Biochemist: What is the target, and where does the binder sit?

Structural biologist: It is the bacterial UPF0102 protein A2341_10860, or possibly one domain of it. The site spans a helical face, a strand and nearby loops. Every structure and effect we discuss is a computed prediction, with no experimental test behind it.

Biochemist: The target sequence is: MRETTTRRGQRAESLAATYLEGLGYRIVARNFHARGGEIDIIAFDGEVLCFVEVRSRQGVKFGTPLETIDRRKIRRVATAARSYLEKLERPWPRMRFDAVGIVMSVPPNIELVRDAFEAG

The starting binder, a nanobody numbered sequentially along its chain, is: QVQLQESGGGLVQAGGSLRLSCAASGGTSRINVMGWFRQAPGKEREFVAASIKLIDYNYYADSVRGRFTISRDNAKNTVYLEMNSLKPEDTAVYYCAARRGFSLPGFGPEQFEFWGQGTQVTVSS

With that as the baseline, what does P105F do in CDR3?

Structural biologist: Predicted affinity decreases sharply. The binder's Pro105 only grazes target Val48, Arg94 and Met95, and with phenylalanine there is no reliable docked model. Proline may be shaping the loop, or the larger ring may not fit.

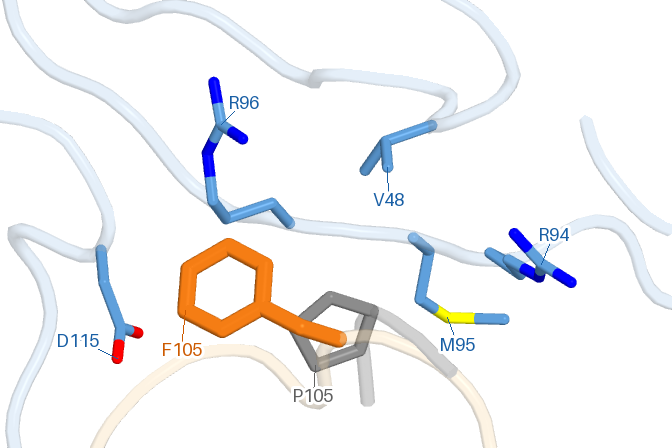
P105F overlaid on the baseline pose near target Val48, Arg94 and Met95, with the old side chain gray, the new one orange and target residues blue. Dashes in these pictures mark polar contacts in a single prediction; the discussion ignores those that don't recur across predictions.

Biochemist: And I55Y, in CDR2?

Structural biologist: That is predicted to be strongly deleterious. Binder Ile55 rests against target Ala78 and Met95, a nonpolar patch that suits an aliphatic side chain. The tyrosine candidate finds no convincing position, perhaps because its ring is too bulky.

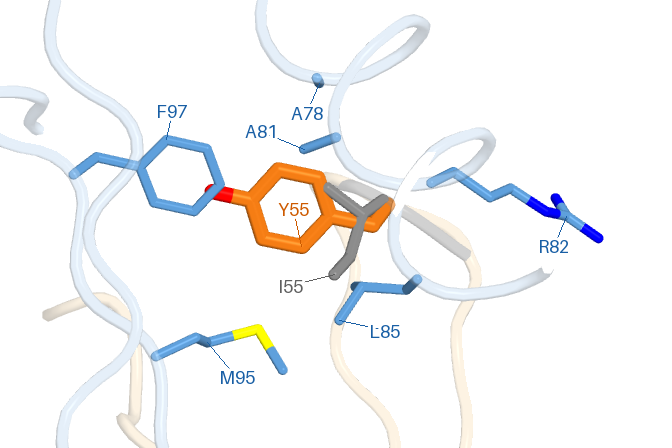
I55Y overlaid on the baseline pose near target Ala78 and Met95.

Biochemist: What about L104P in CDR3?

Structural biologist: It gives a predicted loss. Binder Leu104 makes a main-chain hydrogen bond with Met95 on the target's strand, and the proline candidate cannot be placed with confidence. Proline lacks an amide hydrogen and restricts the backbone, either of which could disrupt that pairing.

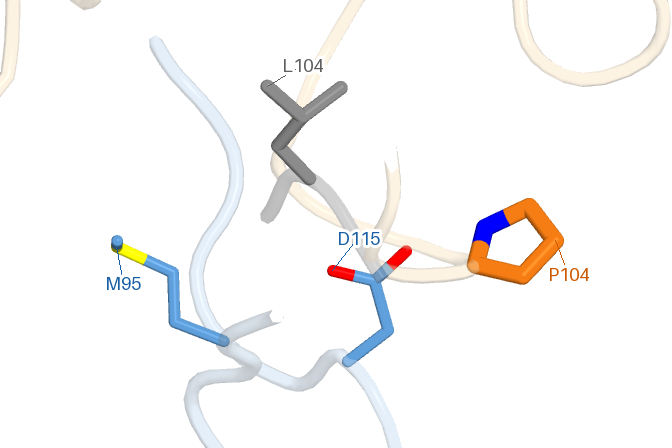
L104P overlaid on the baseline pose near target Met95.

Biochemist: How does Y57D fare in CDR2?

Structural biologist: It is predicted to be very harmful. Binder Tyr57 lies against target Leu85 and Met95 and hydrogen-bonds to the backbone of target Trp92. With aspartate the binding mode is uncertain, and a short, charged group seems a poor substitute beside those greasy side chains.

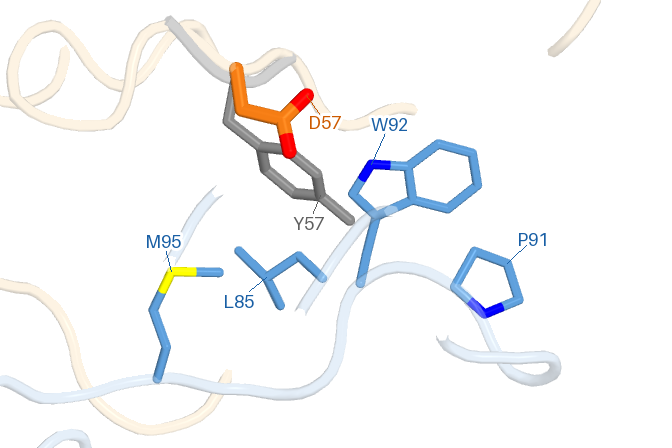
Y57D overlaid on the baseline pose near target Leu85, Trp92 and Met95.

Biochemist: And Y57S?

Structural biologist: Predicted affinity decreases steeply, with no dependable pose. Serine keeps a hydroxyl but has neither the ring's reach nor its surface for covering target Leu85 and Met95. Since it is neutral, charge alone cannot explain both results.

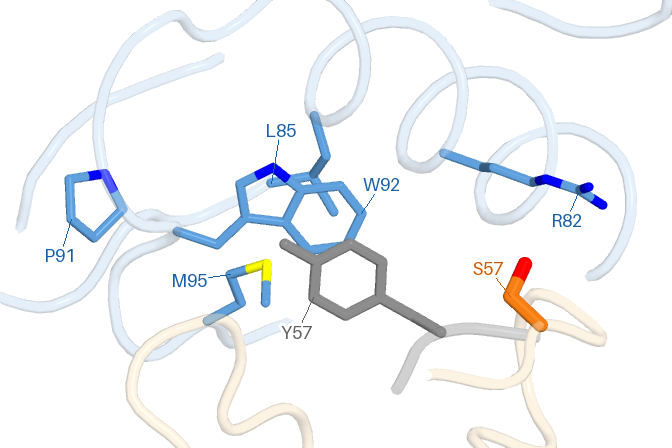
Y57S with target Leu85, Trp92 and Met95.

Biochemist: What happens with Y57G?

Structural biologist: A large predicted loss follows, and the docking is unresolved. Glycine offers no side chain to target Leu85 or Met95, and may also loosen CDR2.

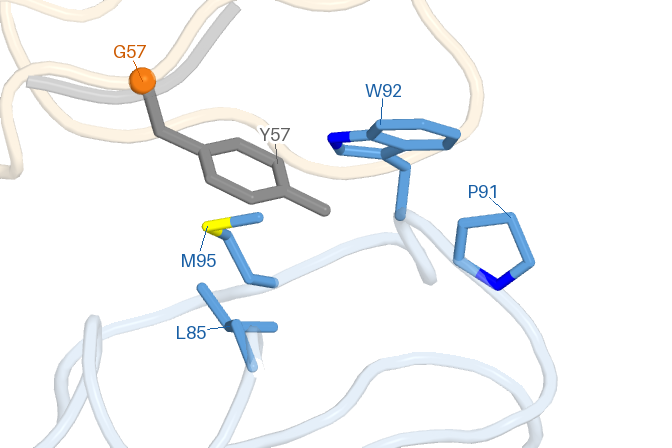
Y57G overlaid on the baseline pose near target Leu85, Trp92 and Met95.

Biochemist: In CDR3, what does S103V do?

Structural biologist: The replacement is predicted to be deleterious. Binder Ser103 sits against target Arg96 and hydrogen-bonds to target Asp115 and the Phe97 backbone. Valine yields no trustworthy complex, plausibly because it puts a branched hydrocarbon where a small hydroxyl suits the polar partners.

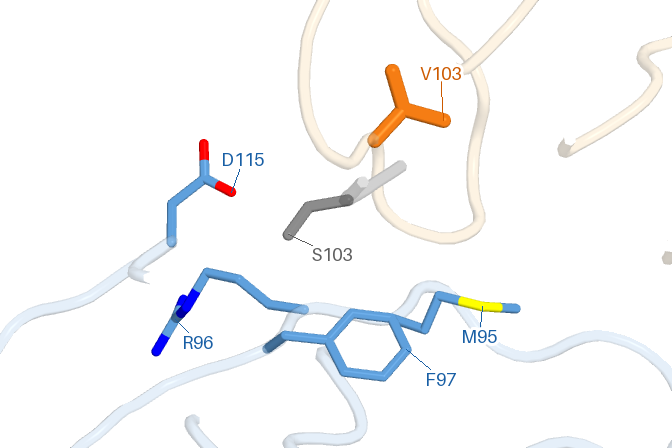
S103V overlaid on the baseline pose near target Arg96, Phe97 and Asp115.

Biochemist: And R99M, in the same loop?

Structural biologist: Predicted affinity decreases. Binder Arg99 merely brushes target Asp115, yet the methionine candidate has no well-defined pose. So faint a contact explains little, though attraction between the opposite charges might contribute.

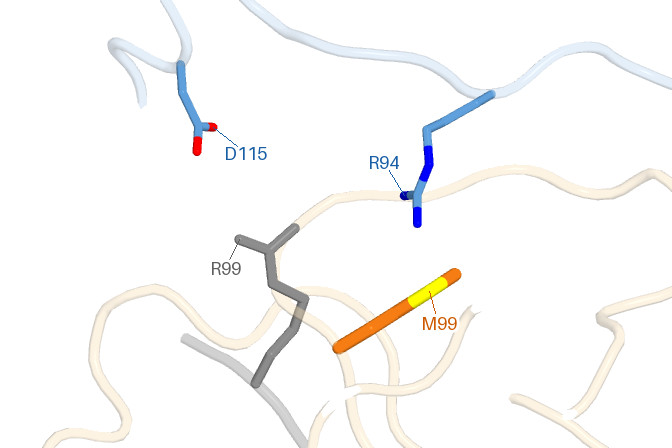
R99M with target Arg94 and Asp115.

Biochemist: What about Y57Q in CDR2?

Structural biologist: It is predicted to be highly deleterious, and the model settles on no clear arrangement. Glutamine is fairly long and can hydrogen-bond, but lacks a flat, nonpolar face for target Leu85 and Met95. All four replacements remove the aromatic ring, which suggests that it matters.

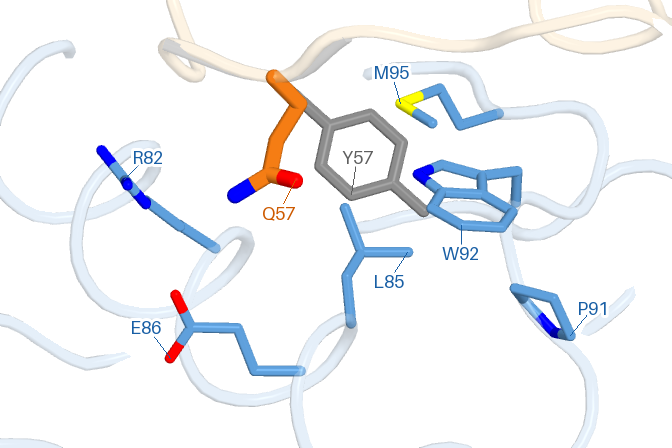
Y57Q overlaid on the baseline pose near target Leu85, Trp92 and Met95.

Biochemist: How does I55S compare with the baseline?

Structural biologist: The predicted loss is large, with no credible placement. Serine probably cannot cover target Ala78 and Met95 as isoleucine does. Together with the tyrosine result, this suggests a preference for a medium-sized, nonpolar side chain.

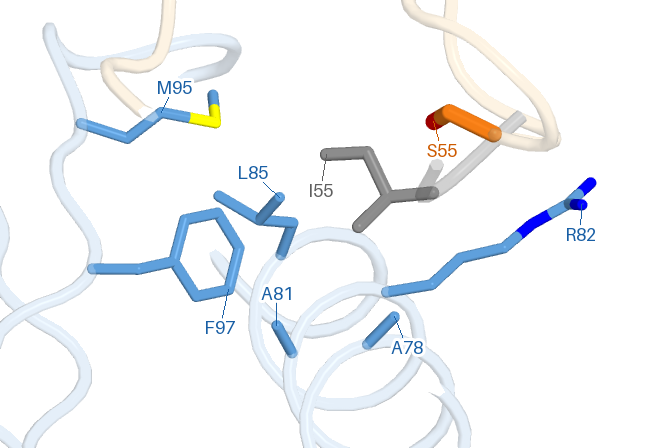
I55S overlaid on the baseline pose near target Ala78 and Met95.

Biochemist: What does F107P do in CDR3?

Structural biologist: Predicted affinity increases greatly, and this candidate becomes the baseline. Binder Phe107 leans on target Arg94, whereas Pro107 meets target Trp92, and the whole nanobody shifts. Binder Ala50, Ile52 and framework Phe47 also gain contact with that tryptophan. In exchange, binder Ile52 leaves target Met95, Leu54 leaves Ile74, and Tyr57 leaves Leu85.

Proline rings pack well against aromatic faces, but the benefit probably comes from the whole nonpolar cradle forming around Trp92.

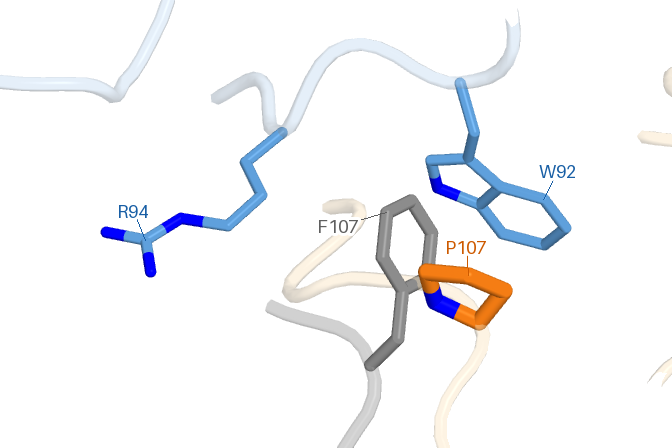
F107P with target Trp92 and Arg94.

Biochemist: On that baseline, what about L54M in CDR2?

Structural biologist: It is predicted to be neutral, so leucine stays. Binder Leu54 touches target Ala78 and Phe97, while methionine touches Phe97 and Phe117. Elsewhere, binder Tyr59 picks up target Met95 and binder Phe102 loses its packing against target Glu118. These look like even trades.

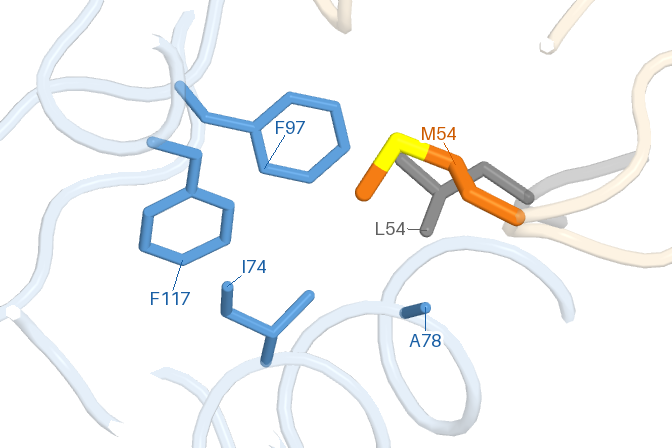
L54M with target Ala78, Phe97 and Phe117.

Biochemist: And F102R in CDR3?

Structural biologist: That brings a predicted gain and is carried into the baseline. Binder Phe102 packs against target Phe117 and Glu118, and its backbone hydrogen-bonds to Glu118. Arginine retains that bond and the Phe117 packing, and adds a hydrogen bond to the Phe117 backbone.

Binder Tyr59 also reaches target Met95, but it does so with L54M too, without predicted benefit. The added hydrogen bond is therefore the likelier explanation, and it suits arginine's long stem and polar tip.

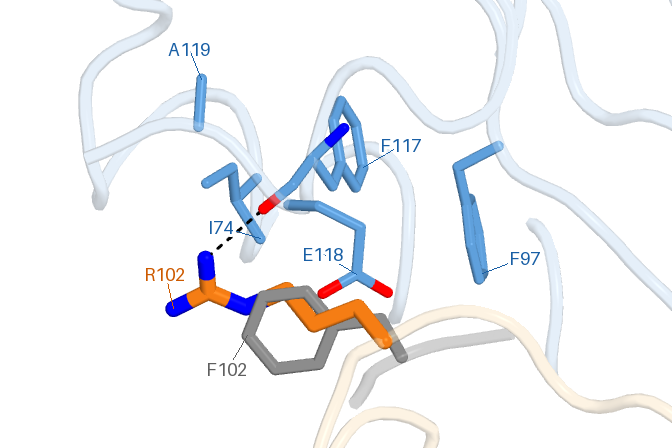
F102R with target Phe117 and Glu118.

Biochemist: What is the effect of V33T in CDR1?

Structural biologist: It is predicted to be harmful. Valine and threonine both touch target Trp92, while binder Pro105 gains contact with Trp92 and binder Tyr59 loses target Pro91. The shapes are similar, so the cost may come from swapping a methyl for a hydroxyl beside the tryptophan ring.

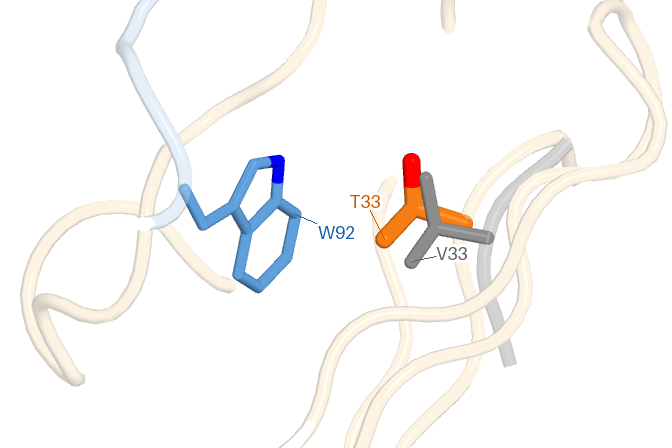
V33T with target Trp92.

Biochemist: And F112L in CDR3?

Structural biologist: Predicted affinity decreases. Binder Phe112 packs against target Trp92, but leucine keeps no lasting contact with the target. Being nonpolar is apparently insufficient here without the ring's reach.

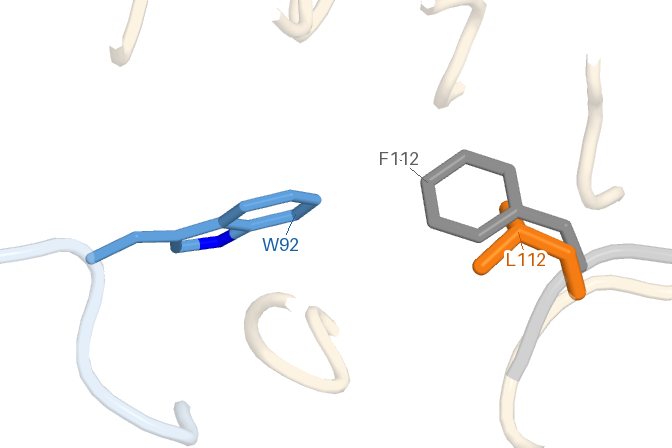
F112L with target Trp92.

Biochemist: Which design is best overall?

Structural biologist: The one carrying F102R/F107P. Its predicted affinity is far above the start's, although confidence in its modelled interface is only moderate.

Its sequence is: QVQLQESGGGLVQAGGSLRLSCAASGGTSRINVMGWFRQAPGKEREFVAASIKLIDYNYYADSVRGRFTISRDNAKNTVYLEMNSLKPEDTAVYYCAARRGRSLPGPGPEQFEFWGQGTQVTVSS

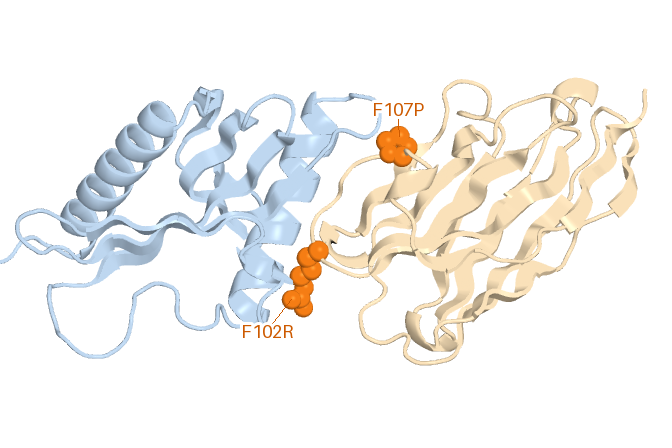
The final complex, with the target pale blue, the binder pale orange and the side chains that differ from the start as orange spheres.

Biochemist: So what does this target want from a binder?

Structural biologist: The predictions favor a nonpolar, partly aromatic cradle for target Trp92, built from binder Val33, Phe47, Ala50, Ile52, Tyr59, Pro107 and Phe112. Along the target's helix, they favor leucine or methionine at binder position 54, isoleucine at 55 against Ala78, and tyrosine at 57, which in the final model lies against Leu85 and Glu86.

Polar contacts complete the modelled interface. Binder Arg102 hydrogen-bonds to the target's Phe117 backbone, and binder Leu104 pairs its main chain with target Met95. Binder Asp56 and Arg30 form salt bridges with target Arg82 and Glu118, respectively, though neither position is varied here.

The predictions argue against a polar group at binder position 33 or a smaller side chain at 112. Judged in the starting pose, they also disfavor removing the ring at 57, a bulky or small polar residue at 55, proline at 104, and giving up Arg99, Ser103 or Pro105.